Target, the flagellar basal-body rod protein FlgC from Actinomycetes: MSAFDALRIANSSLGVHQTWLDTLATNIANVNTVSSTDQDAFQAQMLMLRSSEGGGVEVSGVAETSAEGRVVHDPSHPLADEDGYVRTPDTDMNSQMSQLIMAQRGYQASVSVTKTAQDAYTSALQIGK

Starting minibinder: SEAARKQALVERRRQELKKQIRRLMEDFTLEVAAIREAGGEDADELDQEAQEEVAAKLEAVAQEIREDVVEILS

Modelled complex:
């Protein structure tokens, strides 16, 4: 495996994990987003990842939580309908937090691999003068 | 309009929450790195405790924004 191939593989993993982290942070920031019952709920996005044939990792798909969400009785809420109901996301906070922790660990691993690949590439250029 | 202004405030608060979440995760990473560098026999247990602590902080932040958004929309 060349130093250039190692750097390419490391950068793809870094970019995928950055996207995954941003998606999970958005889901958690919206876990309590309330809608009126005549609107769709916030739909959390869940990235599906797989290994690439040439090495690295890629986003293979995106799933969303239901637009129906959960209808909850909260009559004091500013967005409650005349019967006292609101619509909330169908998002499992514990699952999102677990995935965020896992994604952060993967991001840090990708940073370390990228730094090592960059050092190897730079060293190869200096040697091959 | 009043509705547009309230929505802008809600979005601004959500962006602040995302920054807080990212900062909590960075602090968690640094804490775990320190635990692993120390190399004690309790490293796995301390790592798990750090994970539970950051999860609790994430829950607290999410609850805080819920309360703030209700206040903005009221």
């Amino acid at each position: 495996m060349s130093a250039f191939d190692a750097l390419r593989i490391a950068n793809s993993s870094l970019g995928v994990h950055q996207t995954w982290l941003d998606t999970l942070a958005t889901n958690i920031a919206n876990v309590n987003t309330v809608s009126s019952t005549d609107q769709d709920a916030f739909q959390a996005q869940m990235l599906m990842l797989r290994s690439s044939e040439g090495g690295g990792v890629e986003v293979s798909g995106v799933a969303e939580t239901s637009a129906e969400g959960r209808v909850v009785h909260d009559p004091s809420h500013p967005l409650a309908d005349e019967d006292g109901y609101v619509r909330t996301p169908d998002t499992d906070m514990n699952s999102q937090m677990s995935q965020l922790i896992m994604a952060q660990r993967g991001y840090q691993a990708s940073v370390s691999v990228t730094k090592t690949a960059q050092d190897a590439y730079t060293s190869a250029l200096q040697i091959g003068k | 309009s009043e509705a547009a202004r309230k929505q802008a405030l809600v979005e601004r608060r959500r962006q602040e929450l995302k920054k807080q979440i990212r900062r909590l995760m960075e602090d968690f990473t640094l804490e775990v790195a320190a635990i692993r560098e120390a190399g004690g026999e309790d490293a796995d247990e301390l790592d798990q405790e750090a994970q539970e602590e950051v999860a609790a902080k994430l829950e607290a932040v999410a609850q805080e924004i819920r309360e703030d958004v209700v206040e903005i929309l009221s």

All structures and effects on binding described here are computed predictions, not measurements.

## Trial 1: Positions 25 and 74

Met25→Arg with Ser74→Ala is predicted to weaken binding greatly relative to the starting design, which serves as the baseline. The binder's Met25, on helix 1, rests against target Leu100, Ile101 and Gln104, while its terminal Ser74 only grazes target Pro78. The variant cannot be placed reliably on the target. A charge entering a largely hydrophobic patch is the likelier cause, though the two changes are not separated.

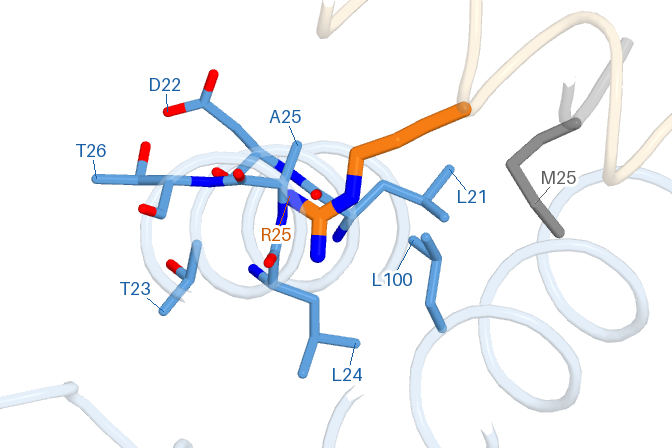
Met25→Arg overlaid on the baseline pose, with the old side chain gray, the new one orange, and target residues including Leu21, Ala25 and Leu100 blue. Throughout, dashed lines are the polar contacts of just the one model drawn; the description keeps to bonds found in a majority of the models.

## Trial 2: Positions 14 and 73

Together, Arg14→Ile and Leu73→Tyr are expected to reduce affinity sharply. In the baseline, binder Arg14 on helix 1 hydrogen-bonds to target Asn30 and Thr33, and binder Leu73, at the end of helix 2, lies against target loop residues Pro78 and Leu79. No dependable pose emerges for the variant. An isoleucine side chain cannot make those hydrogen bonds and tyrosine may fit the loop poorly, so either could be responsible.

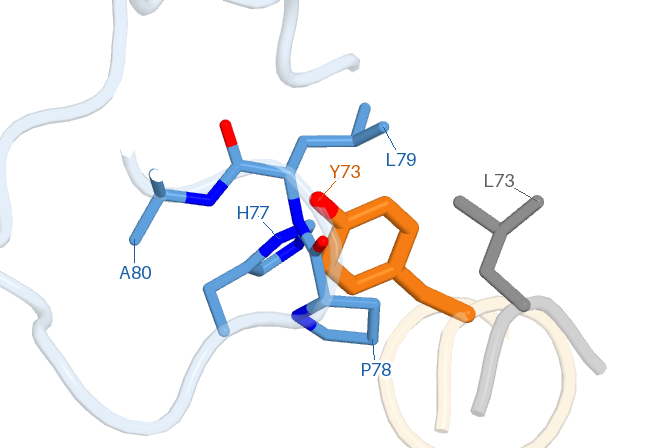
Leu73→Tyr overlaid on the baseline pose, beside target His77, Pro78 and Leu79.

## Trial 3: Position 18

Lys18→Asp alone is predicted to destabilize the complex severely. The binder's lysine lies across target Asp22, Ala25 and Thr26, forming a salt bridge with the aspartate and a hydrogen bond with the threonine. The variant's placement is uncertain, but a short acidic side chain would probably lose that reach and be repelled by target Asp22.

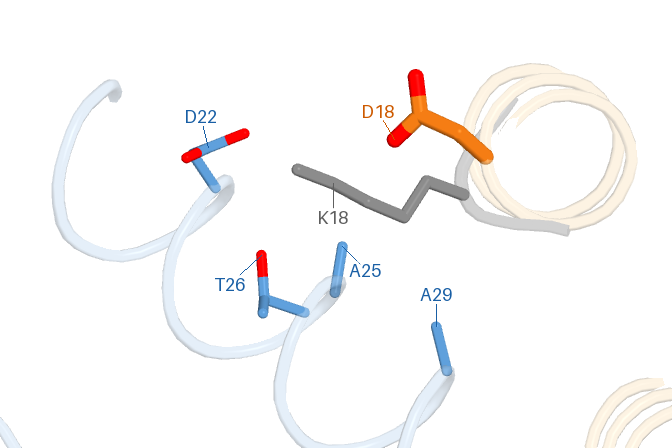
Lys18→Asp superimposed on the baseline pose, with target Asp22, Ala25 and Thr26.

## Trial 4: Position 51

With Gln51→Lys, binding is predicted to weaken greatly. Binder Gln51, on helix 2, contacts target Ile101 and hydrogen-bonds to target Arg105, whereas the lysine finds no lasting partner. Binder Phe28 also loses its contact with that arginine, although binder Arg22 gains one with target Leu21. Lysine cannot accept a hydrogen bond from arginine and carries the same charge, which plausibly loosens this part of the interface.

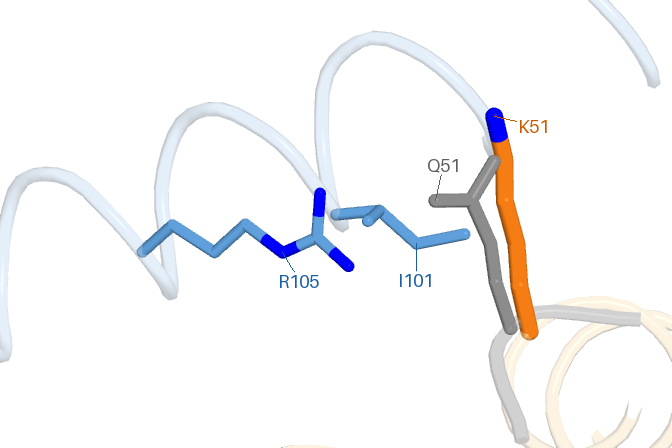
Gln51→Lys beside target Ile101 and Arg105.

## Trial 5: Positions 25 and 51

Combining Met25→Gln and Gln51→Glu is expected to reduce affinity by a large margin. Both original binder residues touch target Ile101, and the variant has no trustworthy pose. Glutamate could in principle pair with target Arg105, so suspicion falls more on the polar amide that replaces methionine beside target Leu100 and Ile101. That reading agrees with trial 1, but the loss of binder Gln51 may also matter.

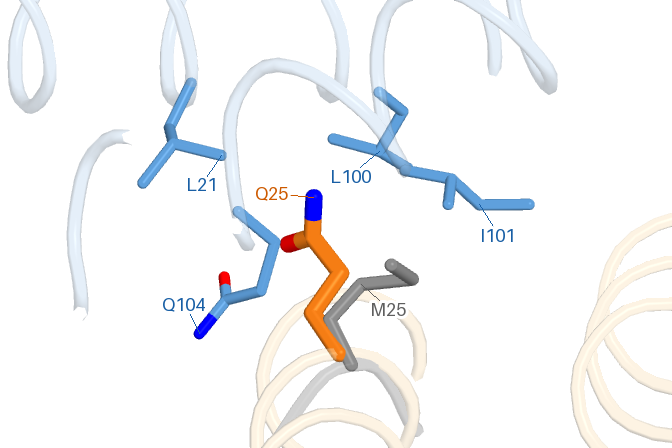
Met25→Gln laid onto the baseline pose, near target Leu100, Ile101 and Gln104.

## Trial 6: Position 21

Ile21→Phe is predicted to destabilize the complex strongly. Binder Ile21 sits on helix 1 against target Ala25 and Ile28, and with phenylalanine the binder has no well-defined placement. Both side chains are hydrophobic, so shape is the probable issue: a rigid ring may not fit where the helices approach closely.

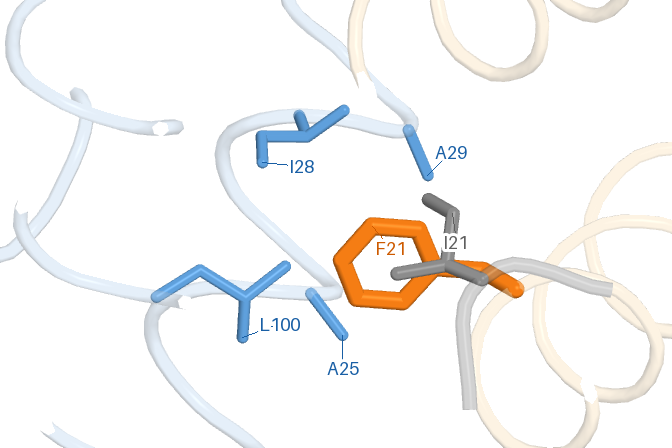
Ile21→Phe overlaid on the baseline pose, with target Ala25, Ile28, Ala29 and Leu100.

## Trial 7: Positions 14 and 29

The pair Arg14→Glu and Thr29→Ser is predicted to weaken binding substantially. Binder Thr29 hydrogen-bonds to target Gln104 and touches target Gln108. Serine retains a hydroxyl, while glutamate cannot replace binder Arg14 as a hydrogen-bond donor to target Asn30 and Thr33. Position 14 therefore seems the more likely source, but the changes come together and the new contacts cannot be assigned reliably.

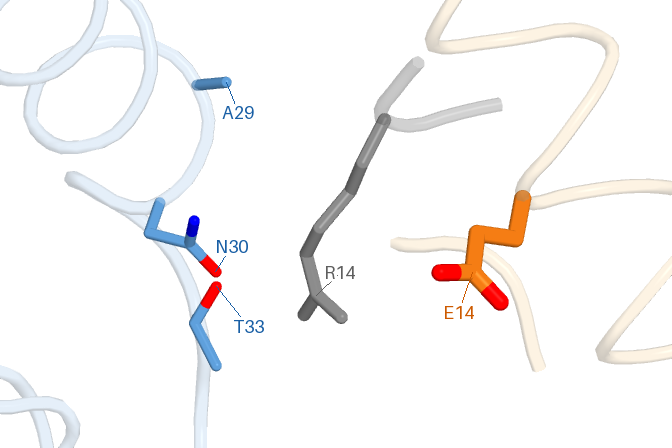
Arg14→Glu superimposed on the baseline pose, near target Ala29, Asn30 and Thr33.

## Trial 8: Positions 29 and 58

Thr29→Asn with Leu58→Gly is expected to reduce affinity greatly. Binder Leu58 nestles against target Met97 and Leu100. Glycine removes that hydrophobic side chain and tends to loosen helices, while asparagine may disturb the hydrogen bond from binder position 29 to target Gln104. The variant yields no credible pose, and either change may contribute.

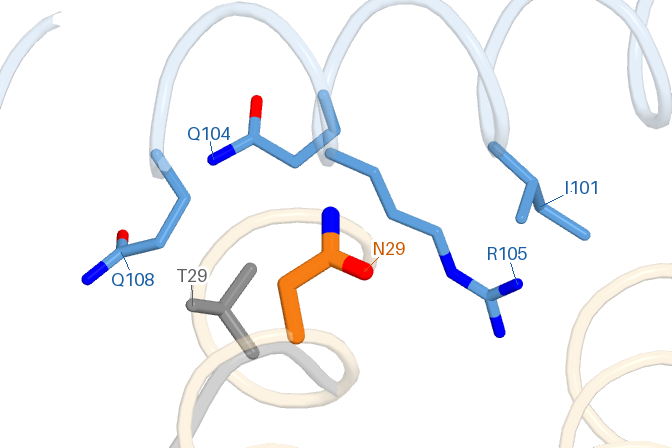
Thr29→Asn with target Gln104, Arg105 and Gln108.

## Trial 9: Position 69

Val69→Glu is predicted to strengthen binding. Binder Val69, late in helix 2, has no persistent contact with the target, and the glutamate only brushes the target loop at Asn32, Thr33 and Val34. Such light contact does not fully explain the gain. Glutamate may suit this partly polar edge better, and it is also more favorable in a helix than valine. Glu69 is carried into the baseline.

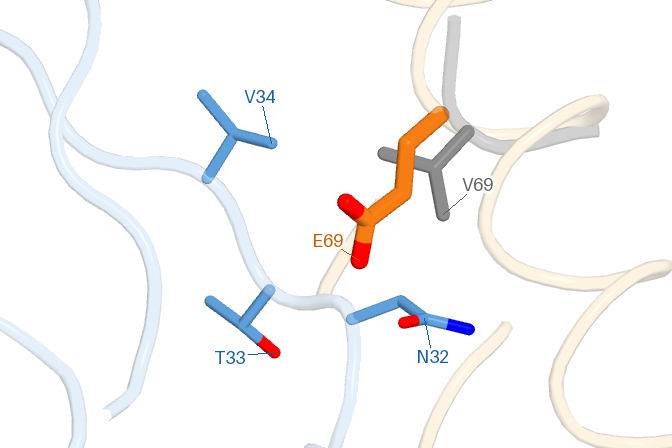
Val69→Glu beside target Asn32, Thr33 and Val34.

## Trial 10: Position 14

On the new baseline, Arg14→Tyr is predicted to destabilize the complex severely. The binder's arginine leans on target Thr33 and hydrogen-bonds to it, while the tyrosine variant has no reliable binding mode. This change isolates position 14, showing that it is sensitive by itself. Isoleucine, glutamate and tyrosine all lack arginine's long, flexible, positively charged donor, which may be what this site needs.

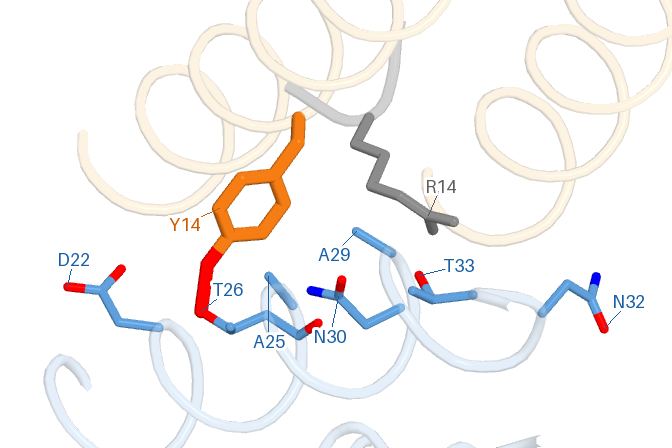
Arg14→Tyr with target residues including Ala29, Asn30 and Thr33.

## Trial 11: Positions 55 and 66

Ala55→Arg and Arg66→Lys together are expected to enhance affinity. Binder Ala55 touches only target Met97, whereas the arginine extends along target Met93 and Met97 and hydrogen-bonds to target Asn94. Binder Lys66 keeps its predecessor's contact with target Asn32.

Arginine's aliphatic stem and polar tip seem well matched to methionines beside an amide, although its contribution is not isolated. The gain comes despite the loss of the salt bridge between binder Lys18 and target Asp22, suggesting that trial 3 reflects more than a missing bridge. Both changes join Glu69 in the baseline.

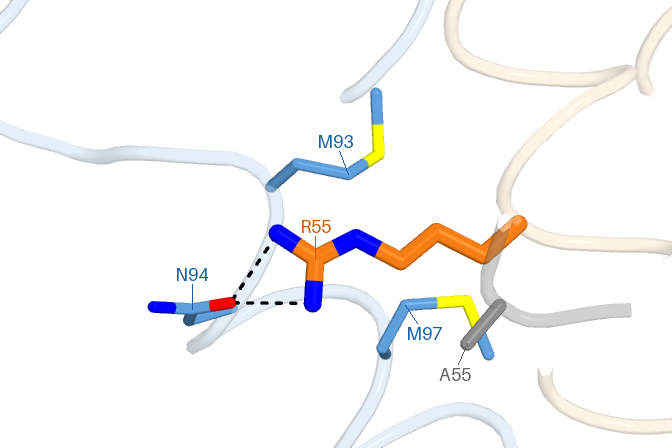
Ala55→Arg with target Met93, Asn94 and Met97.

## Trial 12: Positions 22 and 73

With Arg22→Ile and Leu73→Tyr, binding is predicted to weaken sharply. In this baseline, binder Arg22 hydrogen-bonds to target Gln18, forms a salt bridge with target Asp22 and lies over target Leu21 and Ala25. Isoleucine keeps only the alanine contact, though binder Lys18 recovers its salt bridge. Binder Tyr73 still meets target Pro78 and Leu79. The visible losses center on position 22, but tyrosine also appears in trial 2 and cannot be cleared.

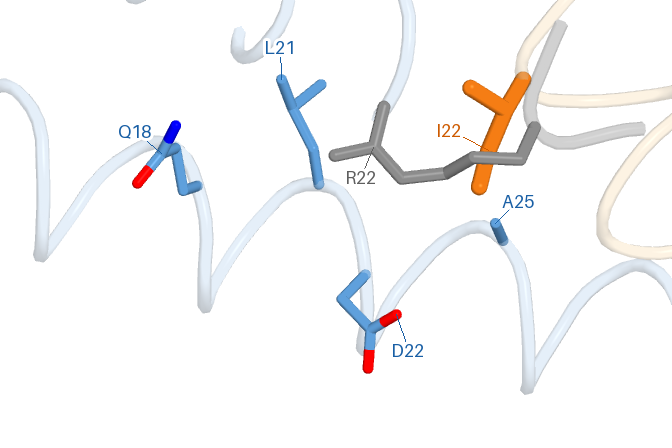
Arg22→Ile with target Gln18, Leu21, Asp22 and Ala25.

## Trial 13: Positions 32 and 69

Val32→Ile plus Glu69→Asp is expected to reduce affinity. Binder Val32 sits against target Gln104, while the larger isoleucine merely skims target Arg105. The shorter Asp69 gives up the binder's light contacts from that position to the target loops, and binder Arg22 loses target Gln18 and Leu21. New contacts from binder Arg14, Lys18 and Met25 apparently do not compensate, and neither change can be blamed alone.

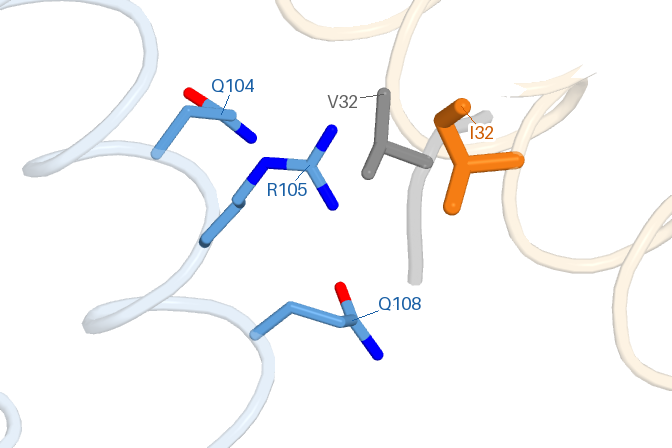
Val32→Ile near target Gln104, Arg105 and Gln108.

## Trial 14: Positions 25 and 69

Met25→Ala with Glu69→Gln leaves predicted binding about the same, so the baseline stays. Binder Met25 here contacts target Leu24, Ala25, Ile28 and Leu100, whereas alanine meets target Leu100 and Gln104. Binder Gln69 rests on target Val34 and hydrogen-bonds to its backbone, which may offset the lost packing. Alongside trials 1 and 5, this suggests that position 25 tolerates a small nonpolar residue better than a long polar one.

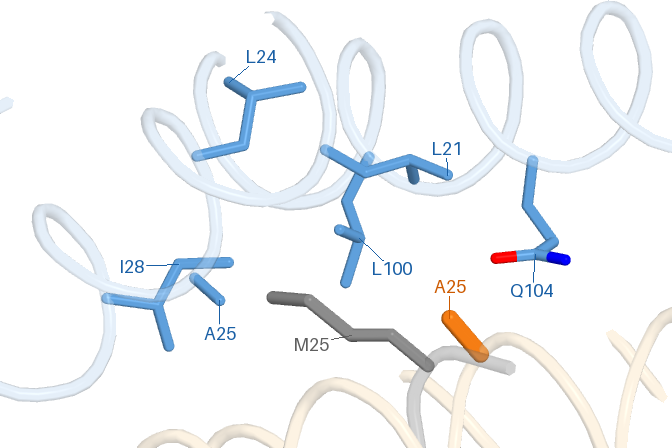
Met25→Ala among target Leu24, Ala25, Ile28, Leu100 and Gln104.

## Trial 15: Positions 29 and 70

After Thr29→Met and Val70→Thr, expected affinity is essentially unchanged, and neither is kept. Binder Met29 retains the threonine's contacts with target Gln104 and Tyr107 and also reaches target His17, Leu21 and Ala103. At binder position 70, firm contact with target Pro78 fades to a light touch on target His77 and Pro78. The effects may cancel, or both may be small.

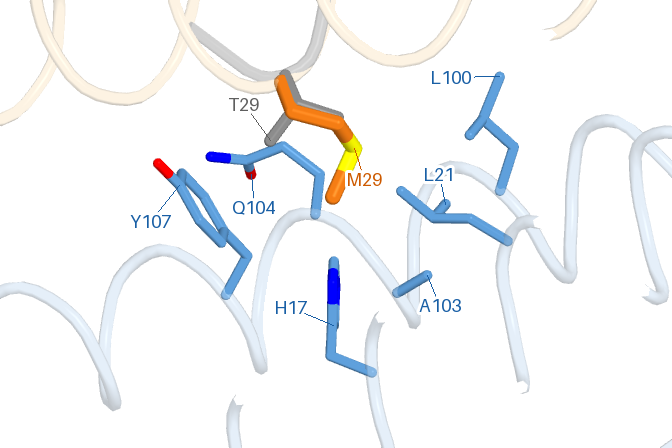
Thr29→Met with target His17, Leu21, Ala103, Gln104 and Tyr107.

## Trial 16: Positions 22 and 28

Arg22→Phe with Phe28→Tyr is predicted to leave the complex about as stable as the baseline, which is retained. Binder Phe22 gives up arginine's polar bonds but covers target Leu21, Asp22 and Ala25. The ring at binder position 28 shifts from target Leu100 and Gln104 to target Ile101 and gains a hydrogen bond to target Arg105. Arginine thus appears replaceable at position 22 in this pairing, perhaps because phenylalanine covers more surface than isoleucine does.

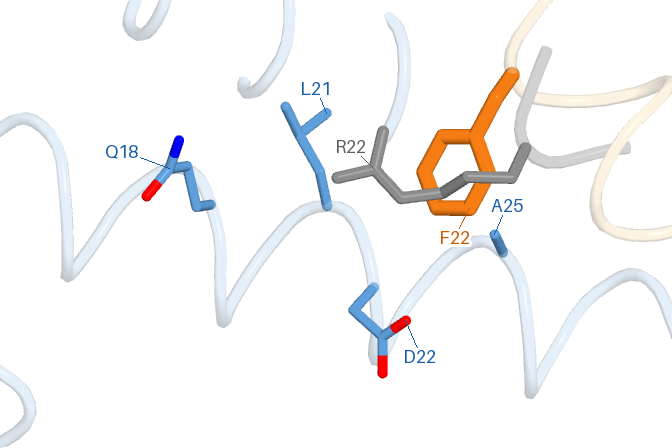
Arg22→Phe beside target Gln18, Leu21, Asp22 and Ala25.

## Trial 17: Positions 14 and 74

Arg14→Leu and Ser74→Phe are together predicted to weaken binding greatly. Binder Arg14 touches target Ala29 and hydrogen-bonds to target Asn30 and Thr33, while binder Ser74 has only glancing contact with target Pro78. The variant's position is unresolved. Losing the arginine is a sufficient explanation in light of trial 10, although the terminal phenylalanine may add a cost.

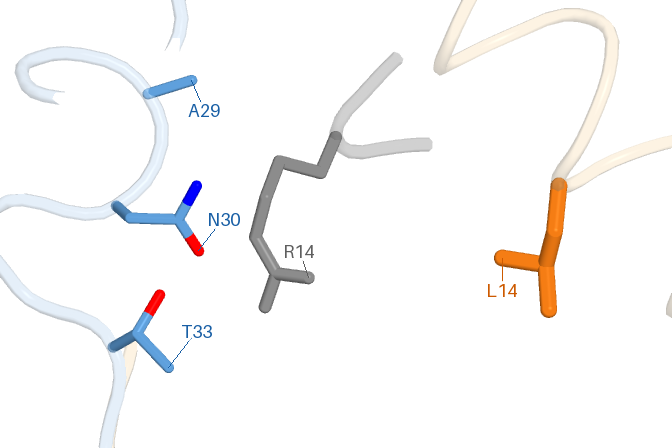
Arg14→Leu laid onto the baseline pose, with target Ala29, Asn30 and Thr33.

## Trial 18: Position 21

Repeated on the current baseline, Ile21→Phe is again expected to reduce affinity sharply. This time the contacts can be read: the ring keeps target Ile28 and Ala29 but loses the isoleucine's contact with target Ala25. Farther along helix 1, binder Arg36 loses target Gln108. The bulkier residue may shift how the helix sits, consistent with the poor fit inferred in trial 6.

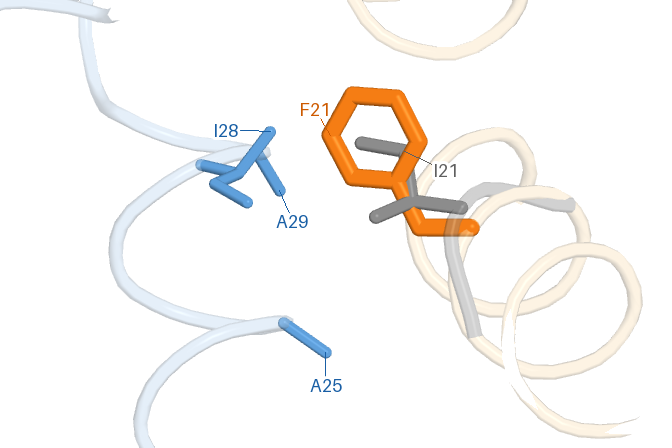
Ile21→Phe against target Ala25, Ile28 and Ala29.

## The best design and what the target wants

The best design comes from trial 11. It carries Ala55→Arg, Arg66→Lys and Val69→Glu, which together are predicted to strengthen binding greatly over the start.

Final sequence: SEAARKQALVERRRQELKKQIRRLMEDFTLEVAAIREAGGEDADELDQEAQEEVRAKLEAVAQEIKEDEVEILS

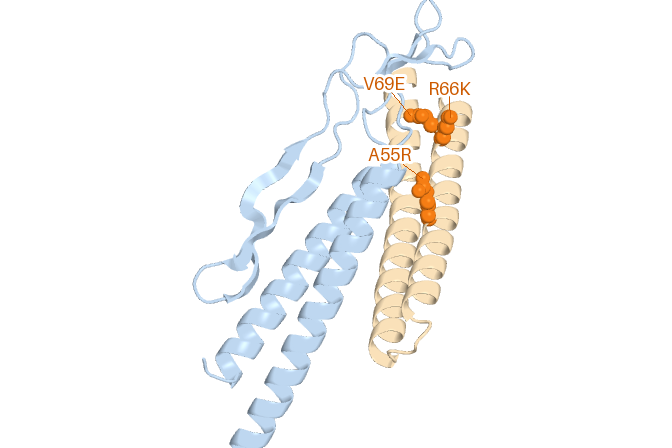
The final complex, with the target pale blue, the binder pale orange and the side chains that differ from the start as orange spheres.

On binder helix 1, the predictions favor Arg14 for hydrogen bonds to target Asn30 and Thr33, Lys18 for its reach to target Thr26, and a compact aliphatic Ile21 against target Ala25, Ile28 and Ala29. Single changes support each of these. Paired changes suggest, less firmly, a nonpolar residue at binder position 25 near target Leu100 and a large one at position 22. Binder positions 28 and 29 appear to allow some variation.

On helix 2, the predictions favor a neutral Gln51 beside target Ile101 and, as a pair, Arg55 across target Met93, Asn94 and Met97 with Lys66 at target Asn32. Binder position 69 does well with glutamate, and possibly glutamine. Binder Leu58, by the target's methionines, and Leu73, on its Pro78 loop, are prudent to retain, though neither is changed alone.

The predictions argue most clearly against replacing binder Arg14, or placing aspartate at position 18, phenylalanine at 21 or lysine at 51. Polar residues at 25, glycine at 58 and tyrosine at 73 are also suspect. Added contacts alone are a poor guide, since several variants gain them with no rise in predicted affinity.